The target was HPr from Bacillota, a small phosphocarrier protein of the bacterial sugar phosphotransferase system. The site combined a largely hydrophobic helical patch, its flanking loops and a neighbouring hairpin rich in charged residues. The binder was an antibody Fv.

Target sequence: MVEFTTTVGFEEGLHARPAAELVKVCQKALADIKIIKDDLEVNPKSILGILTLGAAHGDKIRILVNGSDENDVAKNLKAFFNK

Starting design: VH: QVQLPESGPRLVKPSETLSLTCSVSGEINSEDKDYWTWIRQHPGKGLEWIGNILKSGKAYYSPSLKTRLTISIDTSKNQFYLRLNSATAADTAVYYCARDLLLILNEDDPVFIMDVWGQGTTVTVSS VL: DIVMTQSPLSLPVTPGEPASISCRSSQSDEDNFESLLLDWYLQKPGQSPQLLIYLLSKRASGVPDRFSGSGSGTYFTLKISRVEAEDVGVYYCMQRFGYLLTFGQGTKVEIK

Structure prediction before any mutation:
């Protein structure tokens, strides 16, 4: 299992285009993924989960990745949030 | 059923701070994940979201009000508060508190619904 | 900034007839992935707003099945299949954009 914290750098937060792109990245993973903000845990393979999370620009989120491809998924997610 | 009475001064002078309290009839405990919300309605106009707060004290504000707005919470008193600095006549409105309830549709799909609203309190900003 | 625009702003109705209210987001279809997070509220005369519909089409507890919501992209509709006298008031759409909650300007439904 890989766990890391990142900051939402998107000016619009995790909604609109960034939310849709995040869903696509997560849906390609074999691993199970959880994203946590303020103790609310969501499945980022669900667009409803990401939108309900309501993460704004500058919010800290915690990401858990568990599965056979967890290292590649974590690498891709770190790149996603650092762009 | 949860009740959300609003209270505070009904008349505020220009440049002074508008301060309101929402009293939650139930308990805001350590397991609470709801957003405790302020909404206002100007005379003869529609609804405007002002901001909200989690029990942790994390608050989100409408961009149009952010520079003058503070929302705070005291879980030991089951109350949350609105402070709007430098009031003007444009802040005259009915102020509502509301619960934005975390609803779990299934184990993976959380959603928020604003299911409970206070009765509203009218605040007039006038000299 | 994102604006929700309702139409019509005033809707005189005859009891027993259908009614339809629309709500449109200023966000382009390409960018509005929050289309699912669309709620409808009714504020009856002298009352606080009450939730009618959430997640586009789900009726809140106690809401009669004559109310239905639908929509996609940036265009949303609330329908009342047979208007009753108790349905008068101002109807608001509300969409969530991240942490931001944005109401439409309201549609006043009244008996003509």
């Amino acid at each position: 299992m890989v766990e890391f914290t990142t900051t939402v750098g998107f000016e619009e937060g995790l909604h609109a285009r960034p939310a849709a792109e995040l869903v696509k990245v997560c849906q390609k993973a074999l691993a199970d993924i959880k994203i946590i903000k303020d103790d609310l845990e969501v499945n980022p393979k669900s667009i409803l989960g990401i939108l309900t999370l309501g993460a704004a620009h500058g919010d800290k989120i915690r990401i858990l990745v568990n599965g056979s491809d967890e290292n590649d998924v974590a690498k891709n997610l770190k790149a996603f949030f650092n762009k | 059923q949860v009740q959300l009475p609003e209270s505070g001064p009904r008349l505020v002078k220009p440049s002074e701070t508008l301060s309101l309290t929402c009293s939650v009839s139930g308990e805001i405990n350590s397991e609470d994940k709801d957003y405790w919300t302020w909404i206002r309605q100007h005379p003869g106009k529609g609804l405007e979201w002002i901001g909200n707060i989690l029990k942790s004290g994390k608050a989100y504000y409408s961009p149009s009000l952010k520079t003058r707005l503070t929302i705070s919470i005291d879980t030991s008193k089951n109350q949350f508060y609105l402070r709007l600095n430098s009031a003007t006549a444009a802040d005259t409105a009915v102020y509502y508190c509301a619960r934005d309830l975390l609803l779990i549709l299934n184990e993976d799909d959380p959603v928020f619904i604003m299911d409970v609203w206070g009765q509203g309190t009218t605040v007039t900003v006038s000299s | 900034d994102i604006v929700m625009t309702q139409s019509p702003l005033s809707l005189p109705v005859t009891p027993g007839e259908p009614a339809s209210i629309s709500c449109r987001s200023s966000q382009s279809d390409e960018d509005n992935f929050e289309s699912l997070l669309l709620d409808w509220y009714l504020q009856k005369p002298g009352q606080s707003p009450q939730l009618l519909i959430y997640l586009l089409s789900k009726r809140a507890s106690g809401v009669p099945d004559r109310f239905s919501g639908s929509g996609s992209g940036t265009y949303f509709t609330l329908k009342i299949s047979r208007v009753e006298a108790e349905d008068v008031g101002v109807y608001y759409c509300m969409q969530r954009f991240g942490y931001l909650l944005t109401f439409g300007q309201g549609t006043k439904v009244e008996i003509k």

All structures and binding outcomes here were computed, and none was measured. Numbering is sequential along each chain; H: and L: mark the heavy and light chains, and unprefixed residues belong to the target. Initially, the light chain covered H15, A16, A20, L48, L51 and A56. CDR-H3 met L40, S46, L48 and T52, while the other heavy loops faced K37, D38 and D59.

The first mutant was L:D31Y, in CDR-L1, where the aspartate only grazed A16 and R17. It outperformed the start in silico and became the running best. The tyrosine lay against A16, R17 and A20, and H:K55 gained a salt bridge to D39. A broad ring probably covered this alanine-rich helix better than a short carboxylate could.

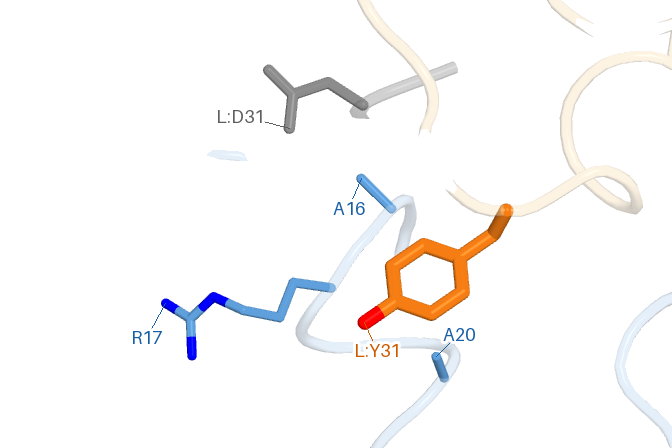
L:D31Y beside A16, R17 and A20, with the old side chain gray, the new one orange and target residues blue. Dashes in these pictures mark polar contacts in a single prediction; some don't hold up in repeat predictions, and the text doesn't count them.

Next came H:Y60W+L:Y31F+L:L55F. In CDR-H2, H:Y60 had hydrogen-bonded to K37 and D59; L:Y31 had covered the helix, and L:L55 in CDR-L2 had touched L48. The calculation strongly disfavored the combination. The tryptophan rested on D38 without those bonds, L:F31 only skimmed the helix, and L:F55 kept L48. The D39 salt bridge and the H:L102 contact with L40 also vanished. Both tyrosine hydroxyls may have mattered, though neither was tested alone.

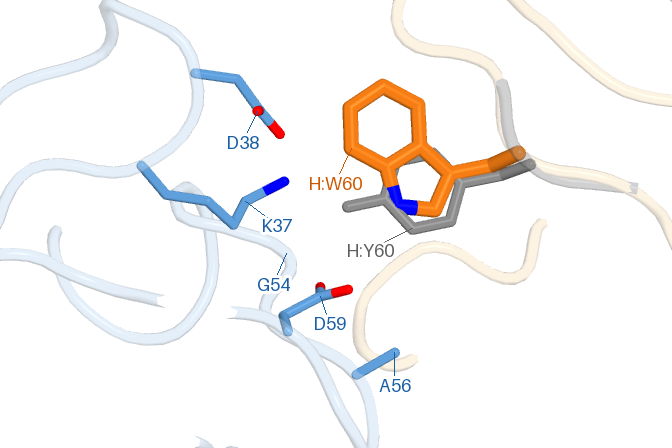
H:Y60W with K37, D38 and D59.

H:L54M+H:P110R+L:F33Y altered a CDR-H2 leucine against D38, a CDR-H3 proline against G49 and T52, and a CDR-L1 ring against A20, I47 and L51. It was predicted to be neutral and was not kept. The methionine loosened from D38, the tyrosine lost L51, and L:Y31 lost A16. The arginine retained only the position's backbone hydrogen bond to T52. The contacts did not explain why these losses cost so little.

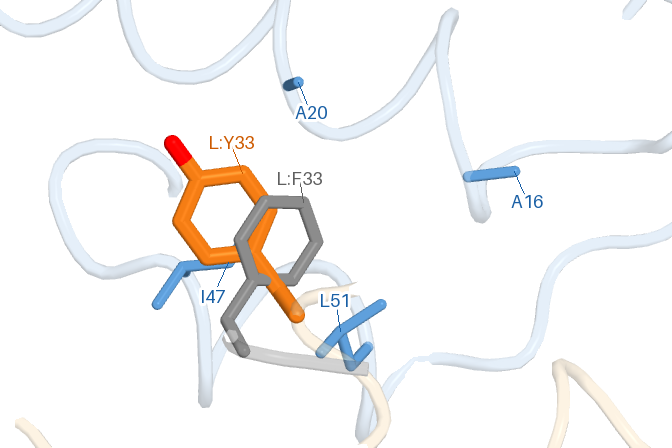
L:F33Y with A16, A20, I47 and L51.

In L:E34Y+L:S35A+L:G98L+L:Y99M, the glutamate had touched A16 and bonded to its backbone, while the serine had no lasting contact. In CDR-L3, the glycine had brushed H15 and G54, and the tyrosine had rested on A56. This mutant was expected to be a stronger binder, and all four mutations were carried forward. L:Y34 lay against H15 and hydrogen-bonded to it, L:L98 covered G54 and A56, and L:M99 reached G54; L:A35 made no contact. H:Y60 switched its bonding from K37 and D59 to D38. Fuller nonpolar coverage of the small loop residues was a plausible source of the gain.

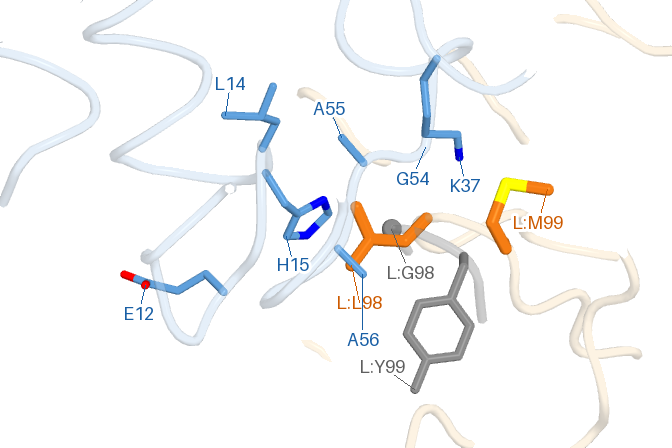
L:G98L and L:Y99M near H15, G54, A55 and A56.

H:P110V replaced the proline that now sat against L40, V42 and T52, its backbone bonded to T52. The mutation was predicted to be strongly deleterious, and the complex could not be modelled reliably. Valine is similar in size, so its branching near the backbone may have disturbed the loop's shape.

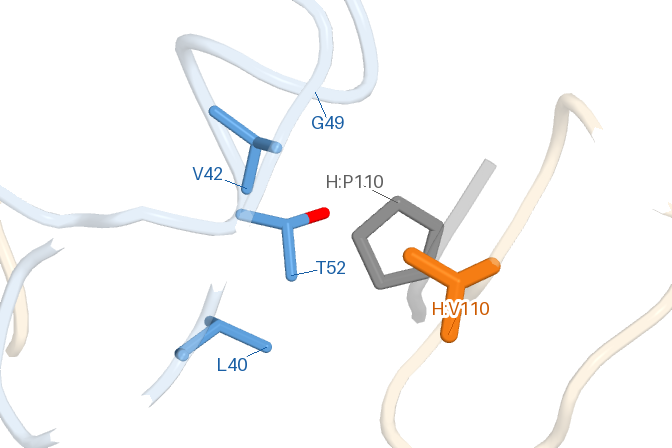
H:P110V laid onto the earlier pose, with L40, V42, G49 and T52.

H:N29S+H:P110V+H:I113V paired the same valine with changes at CDR-H1 and CDR-H3 positions that had no persistent target contact. It underperformed badly in silico, again with no dependable binding geometry. The added mutations did not rescue the valine, which had been enough to cause such a loss alone.

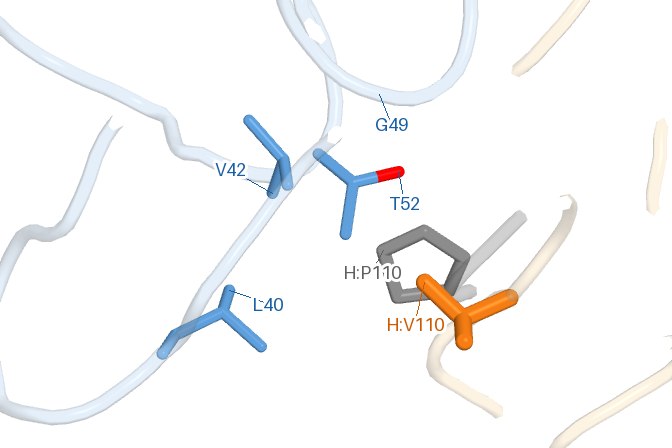
H:P110V from the triple mutant, laid onto the earlier pose with L40, V42, G49 and T52.

H:I104R+H:D108N+L:N32G changed two CDR-H3 residues and one in CDR-L1, none in steady contact with the target. The calculation favored it, making it the running best. H:R104 hydrogen-bonded to the backbone of E41, while the other two remained uninvolved. H:P110 shifted from V42 to G49, and L:Y34 lost its hydrogen bond but stayed against H15. Adding a long donor and removing a negative charge may have suited the acidic hairpin, although the contributions could not be separated.

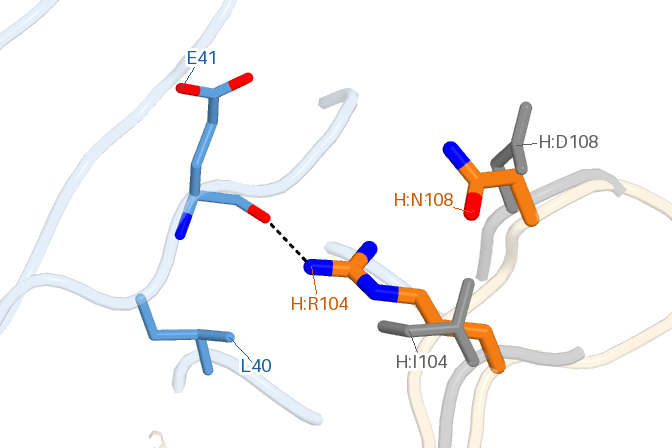
H:I104R and H:D108N with L40 and E41.

Before H:K58R+H:Y60R+H:D109T+L:F33Y, H:K58 had grazed D38 and H:Y60 had bonded to K37 and D38. H:D109 had bonded to S46 and touched L48, while L:F33 spanned A16, A19, A20, I47 and L51. The mutant was expected to be a much weaker binder. H:R58 formed a salt bridge with D38, but H:R60 put positive charge beside K37, the threonine lost S46, and L:Y33 lost A16 and A19. Repulsion and missing hydrogen bonds probably outweighed the bridge; L:F33Y had been tolerated in an earlier combination.

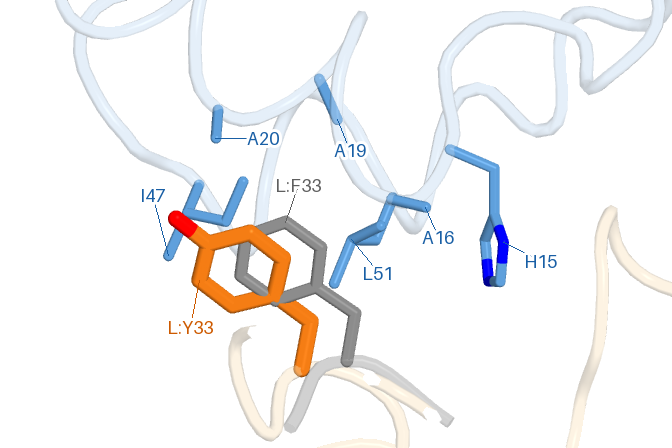
L:F33Y with A16, A19, A20, I47 and L51.

H:K33Y+H:Y60N+L:Y34N+L:L98H replaced a CDR-H1 lysine against D39, the tyrosine bonded to K37 and D38, the ring against H15, and the leucine across H15, G54 and A56. It was predicted to be deleterious. H:Y33 touched D39 and L40, L:N34 bonded to H15, and L:H98 bonded to the backbones of E12 and A55, but H:N60 lost contact. The new polar bonds, which must compete with water, apparently did not repay the loss of the larger side chains' contacts.

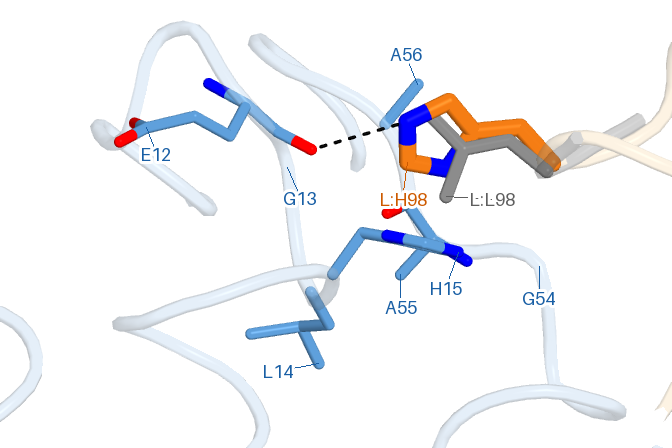
L:L98H with E12, G13, H15, A55 and A56.

In H:L102S+H:D109E+L:Y34A+L:L55D, the original residues had met L40, S46 and L48, H15, and L48, respectively. The mutant underperformed the running best in silico. The serine and alanine scarcely reached their partners, and L:D55 left L48. H:E109 lay against L48 and G49 without bonding to S46, and H:P110 lost both G49 and its bond to T52. Stripping cover from hydrophobic residues and displacing the loop were likely costs.

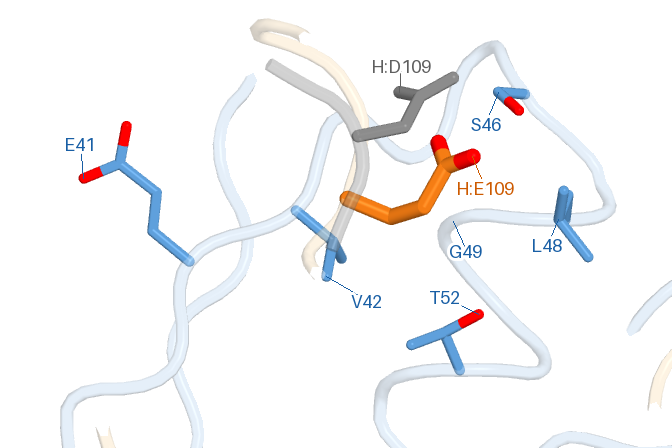
H:D109E with S46, L48, G49 and T52, the old binder laid onto the new pose.

H:Y60F+H:P110G+L:F33V removed the hydroxyl facing K37 and D38, the proline ring on G49 and T52, and the aromatic ring on the helical patch. The calculation disfavored it by a wide margin. H:F60 made no steady contact, the glycine kept only the backbone bond, and the valine lost A19 and A20. L:F97 also left H15. A more flexible CDR-H3 and a poorly filled patch may both have contributed.

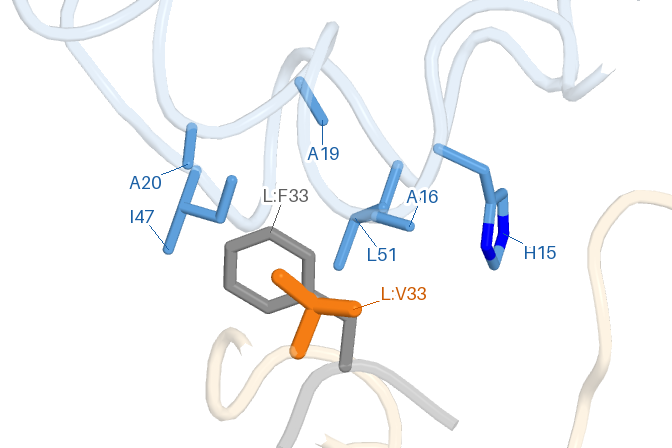
L:F33V with A16, A19, A20, I47 and L51.

H:P110T+L:D29V+L:F97Q changed that proline again, along with a CDR-L1 aspartate brushing H15 and A16 and a CDR-L3 ring against H15. It was predicted to be strongly deleterious. The threonine kept the T52 backbone bond but lost the proline's packing, L:V29 made no contact, and L:Q97 still touched H15. Threonine branches like valine, which made it a suspect without isolating it.

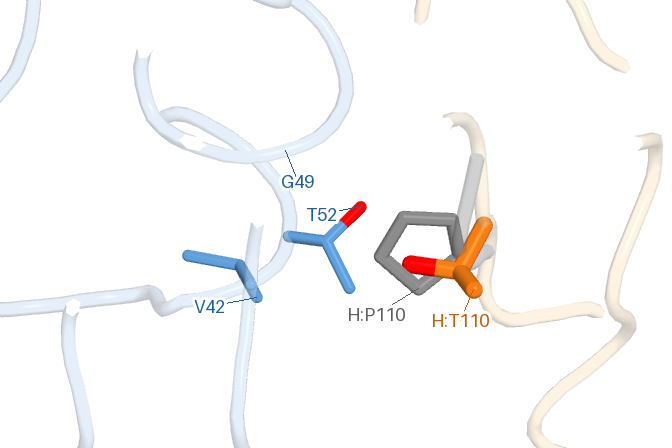
H:P110T with V42, G49 and T52.

H:Y35R+L:F97L+L:L98G+L:M99Y replaced a CDR-H1 tyrosine bonded to D38 and the CDR-L3 residues covering H15, G54 and A56, restoring the starting residues at L:98 and L:99. A weaker binder was expected from the calculation. The arginine only grazed T52 and L53, and L:L97 retained H15. L:G98 and L:Y99 made glancing contacts, consistent with the leucine and methionine fitting better, though the lost D38 bond could also have mattered.

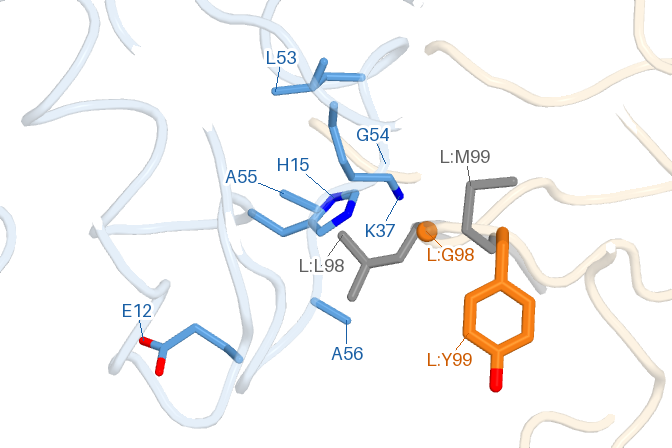
L:L98G and L:M99Y with H15, G54, A55 and A56.

H:R104N+L:F33M+L:L98H altered the arginine bonded to E41, the ring on the helical patch and the leucine across H15, G54 and A56. It underperformed markedly in silico. The asparagine lost E41, presumably being too short. The methionine retained all the ring's partners, while the histidine bonded to H15 and kept A56 but left G54. These modest changes did not fully account for the size of the drop.

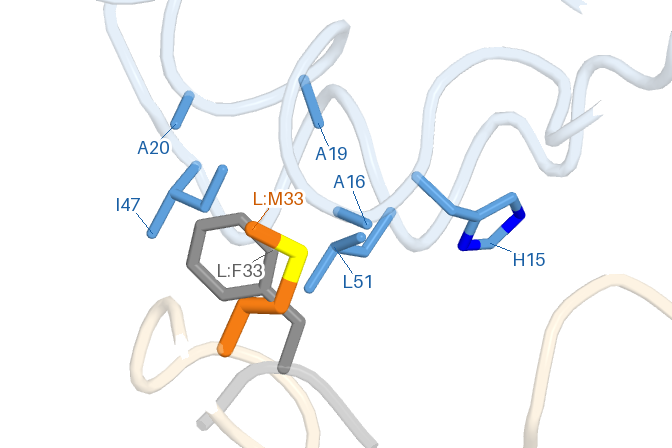
L:F33M with A16, A19, A20, I47 and L51.

H:P110K changed only the proline against G49 and T52. It was predicted to be neutral, and the proline was retained. The lysine lost that packing but kept the T52 backbone bond and added one to the backbone of E41, while H:N108 bonded to N43. Proline was therefore replaceable: a long basic chain, unbranched near the backbone, seemed able to compensate where valine could not.

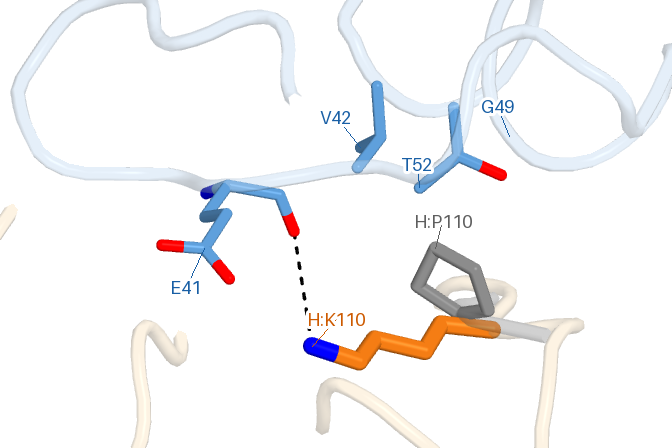
H:P110K with E41, V42, G49 and T52.

In H:K58N+H:L105I+L:F33V, the lysine had brushed D38, the CDR-H3 leucine had brushed L48, and the phenylalanine had spanned the helical patch. The calculation strongly disfavored this mutant. H:N58 bonded to D38 and H:I105 settled against L48, but the valine again lost A19 and A20. L:F97 again left H15, and H:P110 left G49. The recurring pattern suggested that valine was too small at L:33.

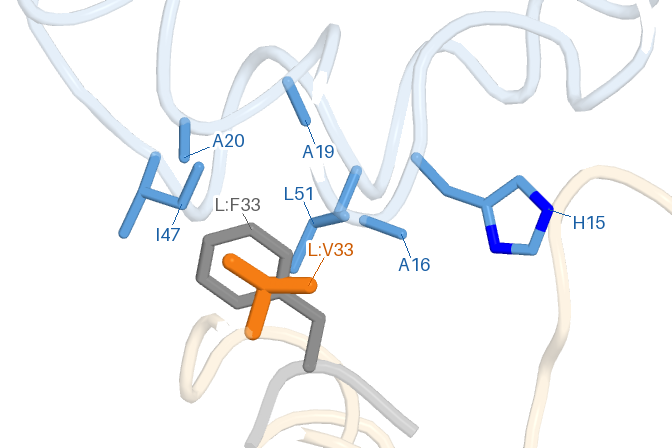
L:F33V with H15, A16, A19, A20, I47 and L51.

H:L54M replaced only the leucine against D38. The predicted effect was neutral, and the running best stood. Methionine kept the same contact, suggesting that either nonpolar chain could serve here.

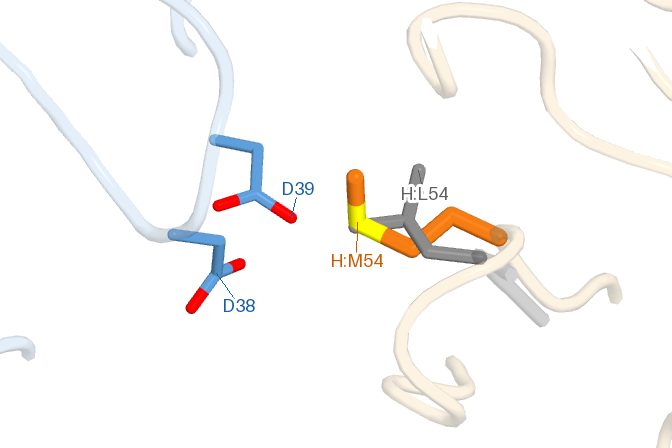
H:L54M with D38 and D39.

The overall best carried H:I104R+H:D108N+L:D31Y+L:N32G+L:E34Y+L:S35A+L:G98L+L:Y99M. It was predicted to be a much stronger binder than the start, with a confidently modelled interface.

Final design: VH: QVQLPESGPRLVKPSETLSLTCSVSGEINSEDKDYWTWIRQHPGKGLEWIGNILKSGKAYYSPSLKTRLTISIDTSKNQFYLRLNSATAADTAVYYCARDLLLRLNENDPVFIMDVWGQGTTVTVSS VL: DIVMTQSPLSLPVTPGEPASISCRSSQSDEYGFYALLLDWYLQKPGQSPQLLIYLLSKRASGVPDRFSGSGSGTYFTLKISRVEAEDVGVYYCMQRFLMLLTFGQGTKVEIK

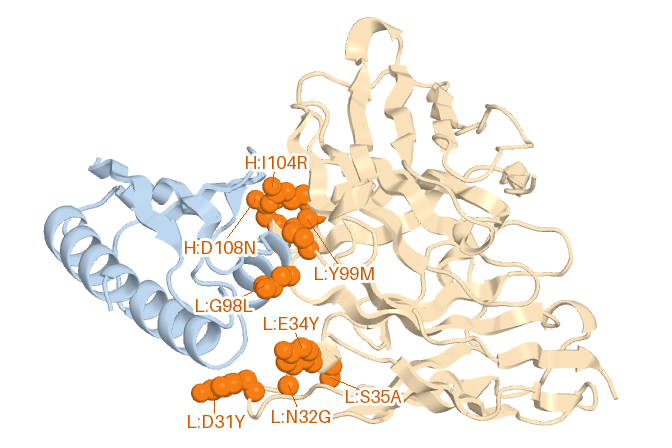
The final complex, with the target pale blue, the binder pale orange and side chains differing from the start as orange spheres.

The predictions favored broad nonpolar cover of the helices and adjoining loops. That meant tyrosine at L:31 over A16, R17 and A20, a large hydrophobic residue such as L:F33 reaching I47 and L51, rings at L:34 and L:97 against H15, and L:L98 and L:M99 over G54. Leucines at L:37, L:55 and H:102 covered L51, L48 and L40, with H:F112 against L40 and T52.

Around this core, they favored well-placed hydrogen bonds: H:Y35 and H:Y60 at K37 and D38, H:R104 at the E41 backbone, and H:D109 at S46. H:110 suited proline or a long basic residue, with its backbone bonded to T52.

Valine at H:110 was the clearest thing to avoid. Evidence from combinations also argued against threonine or glycine there, valine at L:33, replacing H:Y60, positive charge beside K37, and trading hydrophobic cover for small or polar side chains.